# Mutational analysis of a minibinder against a tail fiber protein

The target was a tail fiber protein, possibly a single domain of it. Its binding site comprised an N-terminal strand, the loops that follow it and a largely hydrophobic patch of sheet. All structures and outcomes below were computed, and none was measured.

Target sequence: MAAGLQCFDAQGRLTLDVTDRMGRVVGSVLTGNNAGDITDSGMSYGDPWFMVVLQPGQSEGYFYQGGAVVTKWRPAVTINGNNISWTAGVPSLLIYGVY

Starting 94-residue binder: GPEIRIRINLKNASEEELNKILGQLLDLLEKVAERLSGERRMILEQIIEKLIAKVLEKIMKKRGIDVELIPVAEVSEIPDDEDYEGYDAEIQIR

Folding the sequences together gives this model.
């Protein structure tokens, strides 16, 4: 079976009505514990996308630390033109690109 | 029966083939966001995003970066074999 993507309708017939846009990973960055941002001119060449992947050993939720409730969530990410920014959160790999 | 079934085969895919599949999944995600709303949109977006993550895992590995996917959507996995490394997802849209 060749590499690819197949979509089937309710009758089991092969359908795929998507454009022939090529996806592109422009870059990635480790977010650490703090908010941050980067600028990458590769983001100017298409429509943006991103994905956040928690670093190994990290988890999300509510925790008791030092007698207080602490919340831990992955960074929230904003892409504005060529600038990619994130909030403080669980250390993660931020993968970004265009299509 | 389900309205959409999505099947992806990543076996021996080149980075160019993976980029094409990535673009197709991103376009599908955009179409879901345009055409559906509510719980149906959320479920389909989660499934498509998980499939994108699988493709990205392969792309990043070719670039020397190992990532570990954490499944967050209900997507059936097909065991690897010599001729098929893929994922099937069954999506019911009502």
């Amino acid at each position: 079976m060749a590499a690819g993507l197949q979509c089937f309708d309710a009758q089991g017939r092969l359908t795929l009505d998507v454009t022939d846009r090529m996806g592109r990973v422009v870059g990635s960055v480790l977010t650490g514990n703090n908010a941050g941002d980067i600028t990458d001119s590769g983001m100017s060449y298409g429509d943006p996308w991103f994905m956040v992947v928690l670093q190994p050993g990290q988890s999300e939720g509510y925790f008791y630390q030092g007698g207080a409730v602490v919340t831990k969530w992955r960074p929230a990410v904003t892409i504005n033109g060529n600038n990619i920014s994130w909030t403080a959160g669980v250390p993660s790999l931020l993968i970004y690109g265009v299509y | 029966g389900p309205e959409i079934r999505i099947r992806i085969n990543l076996k021996n895919a080149s980075e160019e083939e993976l980029n094409k599949i990535l673009g197709q999944l991103l376009d599908l995600l955009e179409k879901v966001a345009e055409r559906l709303s509510g719980e149906r949109r959320m479920i389909l977006e989660q499934i498509i995003e998980k499939l994108i993550a699988k493709v990205l895992e392969k792309i990043m590995k070719k670039r020397g970066i190992d990532v570990e996917l954490i499944p967050v959507a209900e997507v059936s996995e097909i065991p690897d074999d010599e001729d098929y490394e893929g994922y099937d997802a069954e999506i019911q849209i009502r």

Initially, the binder's first strand paired with the target backbone at Gly4, Gln6 and Phe8, while two binder helices covered target Val25, Trp49, Met51 and Ile95. Mutations always refer to the binder. Each variant was built on and compared with the baseline, the best design up to that point.

## 1. Ile70Pro

Applied to the starting design, Ile70Pro was predicted to favor binding and became the baseline. Binder loop residue Ile70 had only grazed target Leu54, and proline made no lasting contact, but binder Val67 now met target Val53. Proline restricts the backbone and may have helped shape the loop.

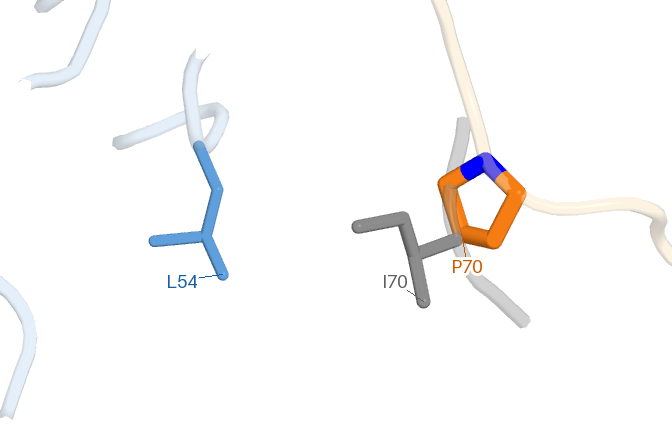
Ile70Pro near target Leu54, with the old side chain gray, the new one orange and target residues blue. Here and below, any dashes link polar atoms that lie close in one sampled model; only those that persist from model to model count as bonds in the text.

## 2. Arg5Glu + Ala13Val + Asp27Asn + Arg35Leu

The Arg5Glu + Ala13Val + Asp27Asn + Arg35Leu variant showed poorer predicted binding and was discarded. In the binder's first helix, Asp27 and Arg35 had formed salt bridges with target Arg21 and Asp17, which uncharged replacements could not keep. Binder Glu5 retained backbone pairing with target Phe8 but stopped packing against it. Together these losses probably outweighed the contact between binder Val13 and target Ala3.

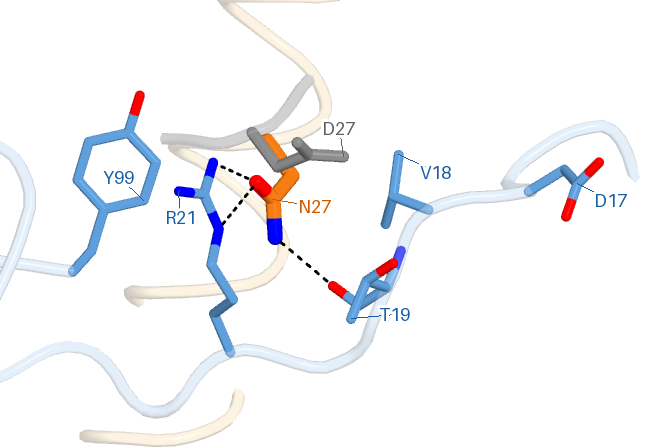
Asp27Asn with target Asp17, Val18, Thr19, Arg21 and Tyr99.

## 3. Met60Tyr

Met60Tyr probably impaired binding in the model and was not kept. In the binder's second helix, tyrosine preserved methionine's contact with target Ile95 and added Val25. However, binder Arg63 lost its packing with target Val25, and binder Val67 with target Val53, suggesting that the rigid ring displaced its neighbors.

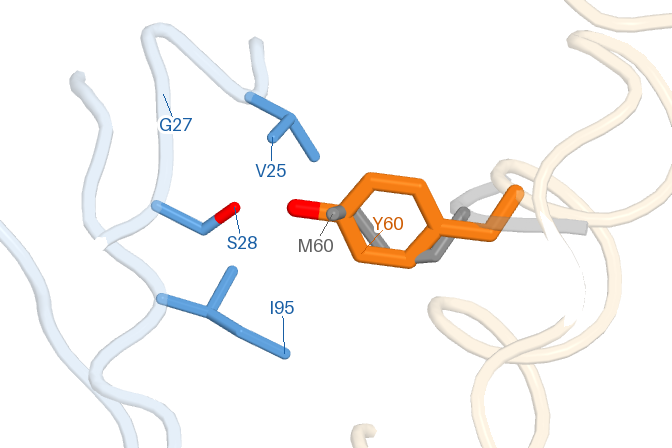
Met60Tyr with target Val25, Gly27, Ser28 and Ile95.

## 4. Leu26Ala + Leu69Trp

Leu26Ala + Leu69Trp was flagged for a large fall in predicted affinity and rejected. No reliable complex emerged. Binder Leu26, in the first helix, had rested against target Trp49 and Tyr99, and loop residue Leu69 against target Val53. Alanine may have left a cavity, or tryptophan may have crowded the loop.

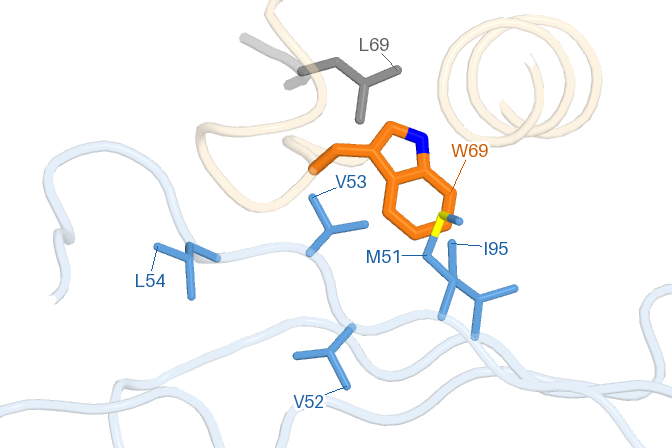
Leu69Trp, laid onto the baseline pose, with target Met51, Val52, Val53, Leu54 and Ile95.

## 5. Leu22Ile + Lys31Tyr

On assessment, Leu22Ile + Lys31Tyr was predicted to underperform the baseline by far and was dropped. Its placement on the target was uncertain. Binder Leu22 had fitted against target Gly23 and Trp49, whereas Lys31, in the same helix, only brushed target Asp17 and Val18. Isoleucine branches nearer the backbone and may have spoiled that fit, although tyrosine could also have contributed.

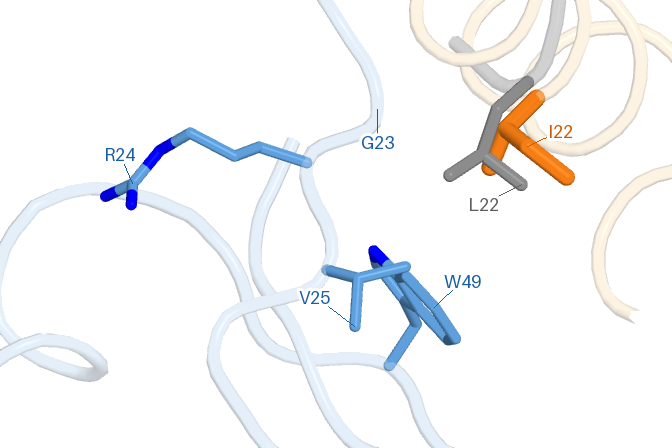
Leu22Ile with target Gly23, Arg24, Val25 and Trp49.

## 6. Pro2Trp + Glu49Ile

Against the baseline, Pro2Trp + Glu49Ile tied on predicted affinity and was not adopted. At the binder's N-terminus, tryptophan lost proline's faint contact with target Ala10, although binder Glu3 now leaned against that residue. Binder position 49 remained marginal to target Met51. The added hydrophobic surface apparently found little to cover.

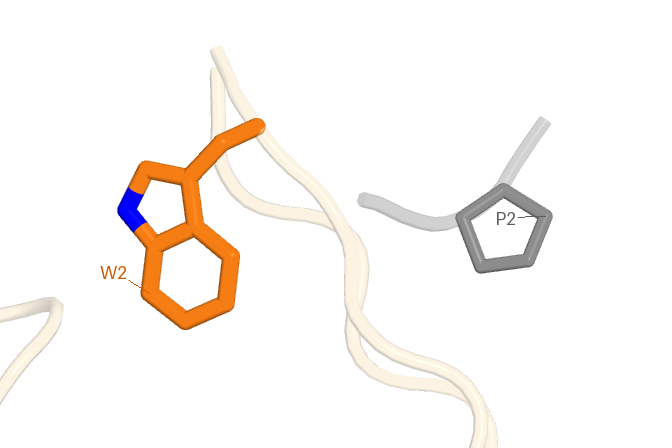
Pro2Trp, with the old binder laid onto the new pose and no target residue close enough to draw.

## 7. Lys20Met

Applied to the baseline, Lys20Met was computed to be binding-neutral and was set aside. Both side chains lay against target Met22 from the first helix, suggesting that this contact depended on the long nonpolar stem more than the charge.

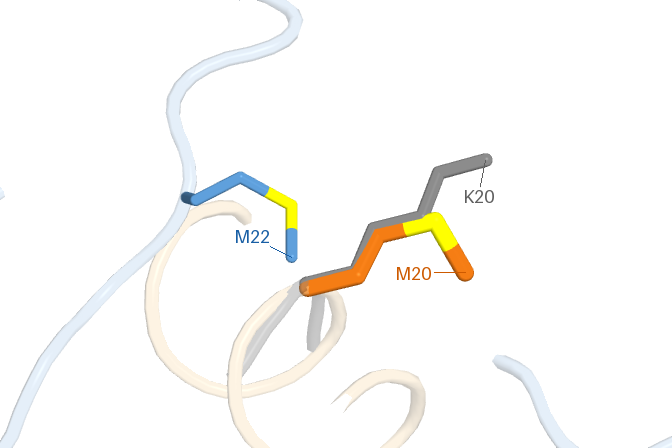
Lys20Met beside target Met22.

## 8. Arg7Ser + Gly23Asp + Glu68Tyr + Tyr84Trp

The Arg7Ser + Gly23Asp + Glu68Tyr + Tyr84Trp variant showed far poorer predicted binding and was discarded. It could not be placed with confidence. Binder Arg7 had paired with the backbone of target Gln6, binder Tyr84 had met target Met1, and binder Glu68 was peripheral. Binder Gly23 faced target Arg21 to Gly23, where aspartate may have lacked room, but no single cause was isolated.

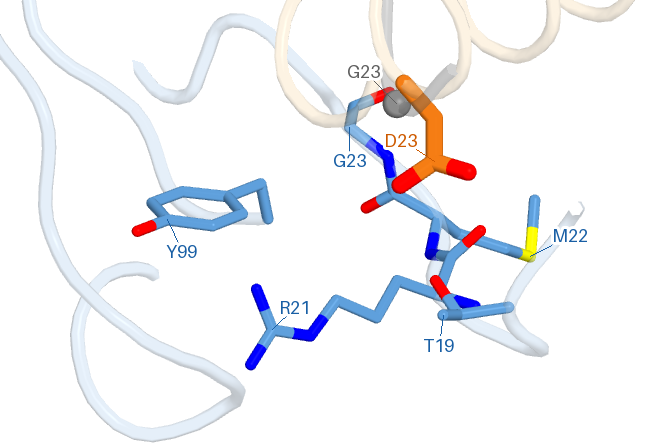
Gly23Asp with target Thr19, Arg21, Met22, Gly23 and Tyr99.

## 9. Ala13Phe + Glu68Lys

Ala13Phe + Glu68Lys probably caused a large impairment of modelled binding and was rejected. Binder Phe13 settled against target Ala3, while Lys68 remained peripheral. Despite some new contacts elsewhere, binder Asn9 lost hydrogen bonds to target Ala2 and Gly4. The bulky phenylalanine may have disturbed the end of the paired strand.

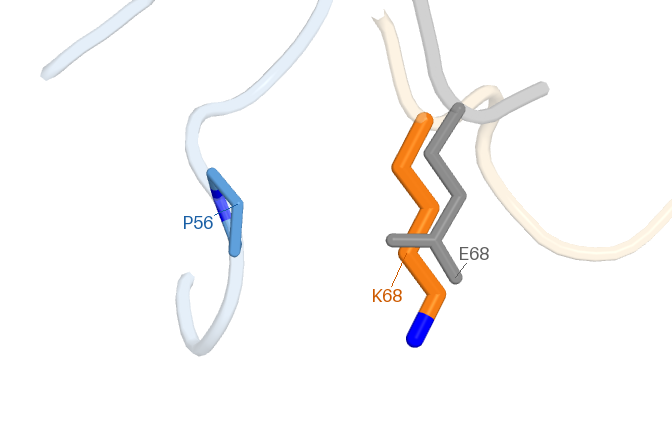
Glu68Lys near target Pro56.

## 10. Leu29Arg + Leu69Ile

Leu29Arg + Leu69Ile registered a rise in predicted affinity and became the baseline. From the first helix, binder Arg29 just reached target Trp49, whereas leucine had made no persistent contact. Binder Ile69 kept the loop's contact with target Val53. These small differences did not clearly explain the gain.

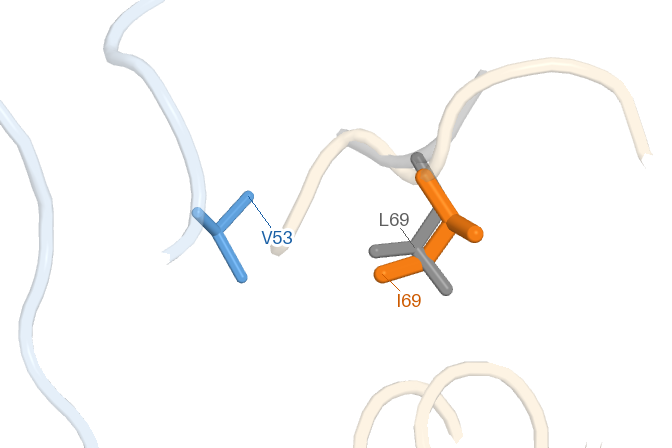
Leu69Ile beside target Val53.

## 11. Arg7Tyr + Leu56His

When assessed, Arg7Tyr + Leu56His performed like the baseline in prediction and was not kept. Binder Tyr7 preserved strand pairing and added contact with target Phe8. In the second helix, His56 traded target Trp49 and Met51 for Val25 and a hydrogen bond to Ser28, retaining Ile95. Gains and losses, the latter including the salt bridge from binder Glu30 to target Arg21, apparently balanced.

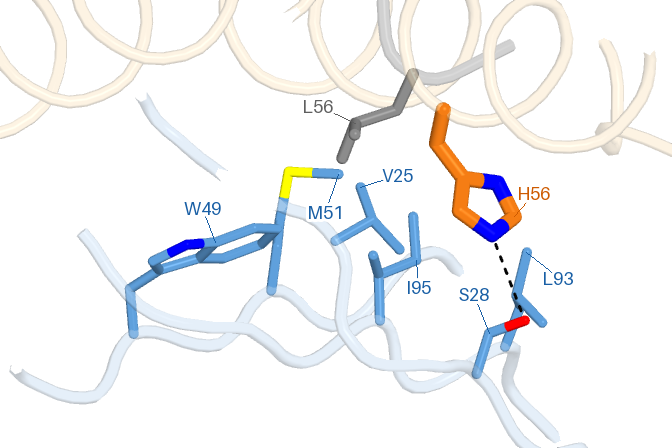
Leu56His with target Val25, Ser28, Trp49, Met51, Leu93 and Ile95.

## 12. Ile21Asn + Arg29Ile + Lys31Arg + Arg63Val

Against the baseline, Ile21Asn + Arg29Ile + Lys31Arg + Arg63Val lost heavily on predicted affinity and was dropped. No dependable binding mode was found. Polar asparagine replaced binder Ile21 over target Gly4, and valine could not reproduce binder Arg63's hydrogen bond to the target Val25 backbone. Binder Arg29, near target Trp49, and Lys31, salt-bridged to target Asp17, also changed, leaving the cause unresolved.

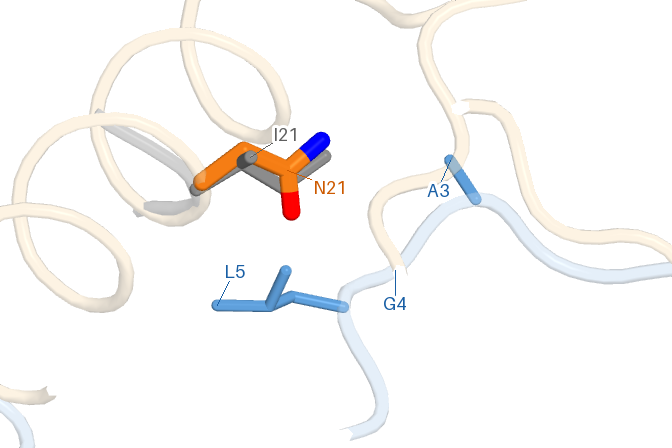
Ile21Asn, laid onto the baseline pose, with target Ala3, Gly4 and Leu5.

## 13. Ile4Met

Applied to the baseline, Ile4Met was predicted to be binding-neutral and was not adopted. Isoleucine, just before the binder's first strand, had skimmed target Phe8. Flexible methionine reached target Cys7, but binder Asn9 lost contact with target Ala3, possibly offsetting this.

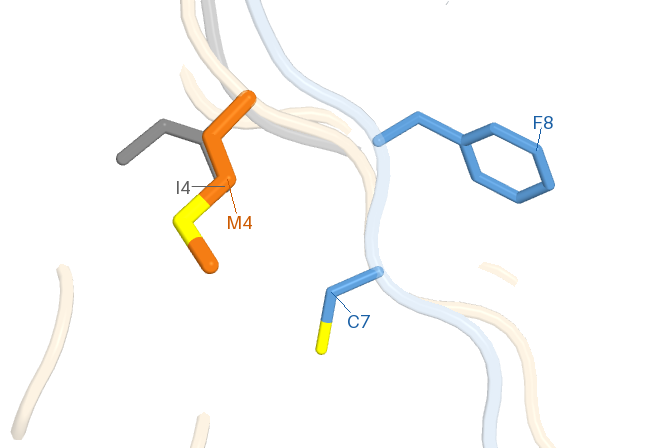
Ile4Met with target Cys7 and Phe8.

## 14. Lys20Arg

The Lys20Arg variant showed unchanged predicted binding and was set aside. Like lysine and methionine, arginine lay against target Met22, consistent with several long side chains serving equally well.

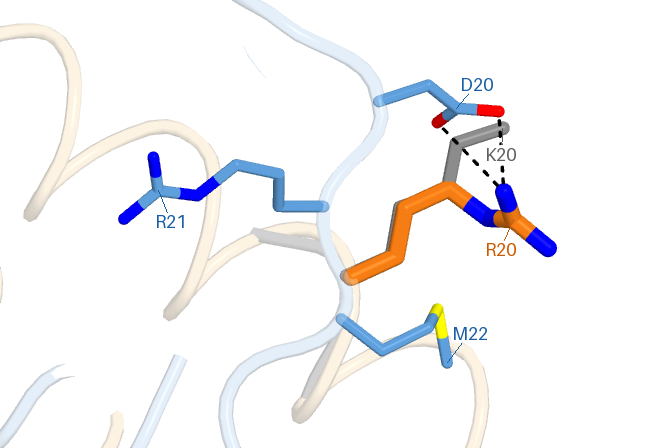
Lys20Arg with target Asp20, Arg21 and Met22.

## 15. Glu3Leu + Lys11Glu + Ile52Met + Leu56Ile

Glu3Leu + Lys11Glu + Ile52Met + Leu56Ile probably improved modelled binding and became the baseline. In the second helix, binder Met52 added target Trp49 to its Met51 contact, while Ile56 exchanged target Met51 for Val25 and kept Trp49 and Ile95. Binder Arg29 also gained a hydrogen bond to the target Phe50 backbone. The loop mutations at 3 and 11 left their own contacts unchanged, so better coverage of the hydrophobic patch was a plausible, though unisolated, cause.

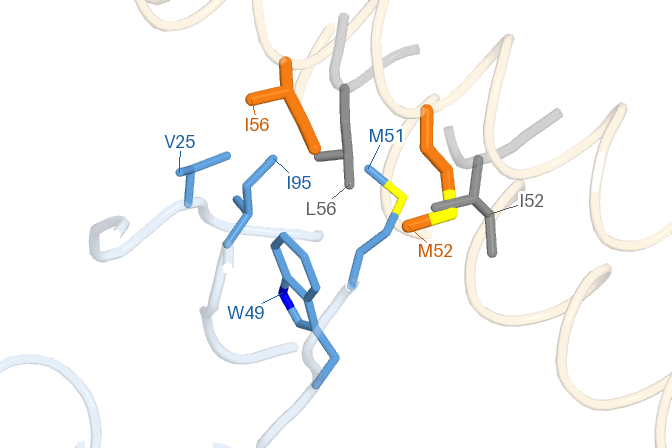
Leu56Ile and Ile52Met with target Val25, Trp49, Met51 and Ile95.

## 16. Glu30Leu + Lys31Gly

Glu30Leu + Lys31Gly registered no shift in predicted affinity and was not kept. In this baseline, binder Glu30 only grazed target Arg21 and Tyr99, and binder Lys31 target Leu16 and Asp17. Leucine stayed near Tyr99 and glycine lost contact, so little seemed to depend on these charges.

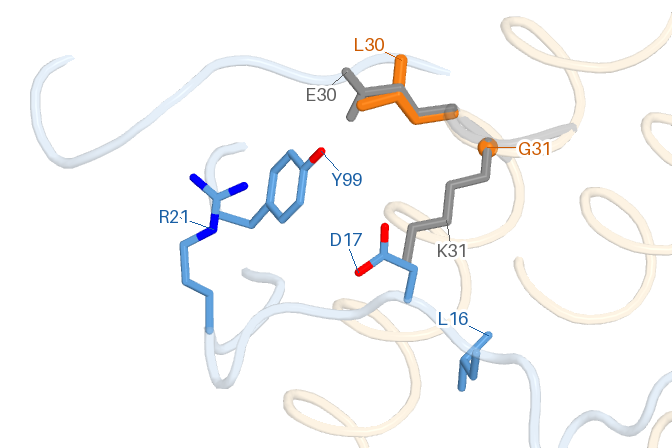
Glu30Leu and Lys31Gly with target Leu16, Asp17, Arg21 and Tyr99.

## 17. Asn9Asp + Pro70Glu

On assessment, Asn9Asp + Pro70Glu was predicted to fall far short of the baseline and was rejected. Binder Asp9 kept backbone pairing with target Gly4 but lost the hydrogen bond to target Met1, perhaps because aspartate lacks asparagine's amide donor. Binder Pro70 had by now nestled among target Val53, Gln55, Pro56 and Leu93, contacts that glutamate gave up. Either change could have driven the decline.

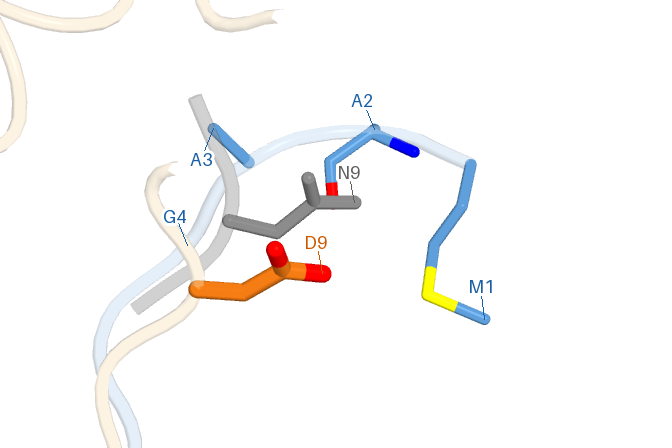
Asn9Asp with target Met1, Ala2, Ala3 and Gly4.

## 18. Leu3Ile + Ile8Val + Glu17Leu + Leu28Ser

Against the baseline, Leu3Ile + Ile8Val + Glu17Leu + Leu28Ser lost by a wide margin on predicted affinity and was discarded. Binder Ile3 lost the backbone hydrogen bond to target Ala10, and the shorter Val8 hardly reached target Leu5. In the first helix, Leu17 gained target Ala3, while Ser28 lost a slight contact with target Leu16. A loosened strand pairing may have been responsible.

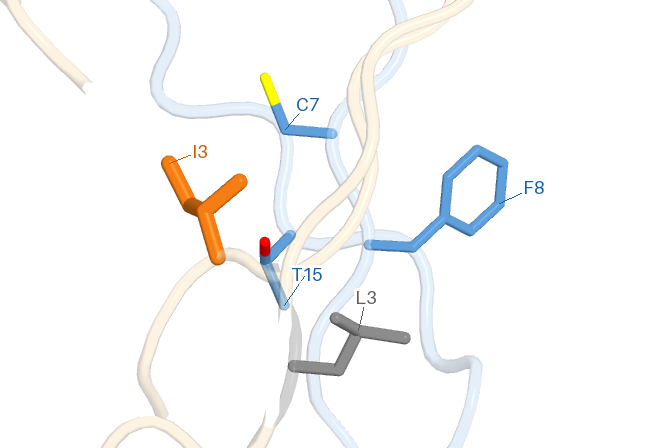
Leu3Ile, with the old binder laid onto the new pose, near target Cys7, Phe8 and Thr15.

## Final design and target preferences

The best design was variant 15, carrying Glu3Leu + Lys11Glu + Leu29Arg + Ile52Met + Leu56Ile + Leu69Ile + Ile70Pro. It was predicted to bind far better than the starting design, with a confidently modelled interface.

Final sequence: GPLIRIRINLENASEEELNKILGQLLDLREKVAERLSGERRMILEQIIEKLMAKVIEKIMKKRGIDVEIPPVAEVSEIPDDEDYEGYDAEIQIR

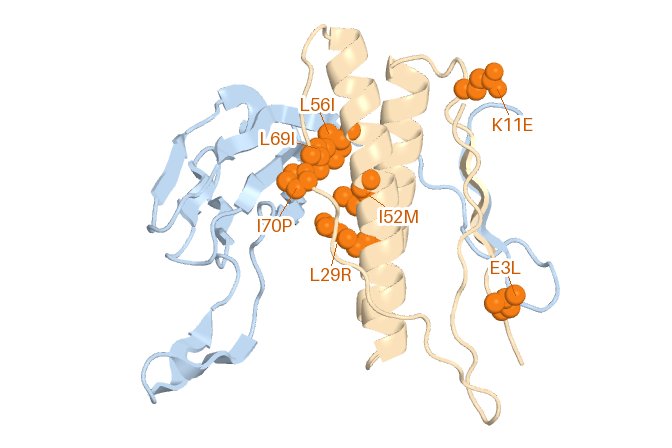
The final complex, with the target pale blue, the binder pale orange and side chains differing from the start as orange spheres.

The predictions favored a binder strand paired with the target backbone from Gly4 to Ala10, with binder Ile8 against target Leu5 and binder Asn9 hydrogen-bonded to target Met1. They also favored aliphatic side chains over the hydrophobic patch: binder Leu22, Leu26 and Met52 at target Trp49, Ile56 and Met60 at target Val25, and Ile69 and Pro70 at target Val53. Binder Arg29 and Arg63 supplied hydrogen bonds to the target backbone, while positions 20, 30 and 31 tolerated some substitution.

The clearest change to avoid was tyrosine at binder position 60. Evidence from combined mutations also argued against shrinking Ile8 or Leu26, enlarging Ala13, Gly23 or position 69, placing acids at 9 or 70, and removing the charges at 27 and 35.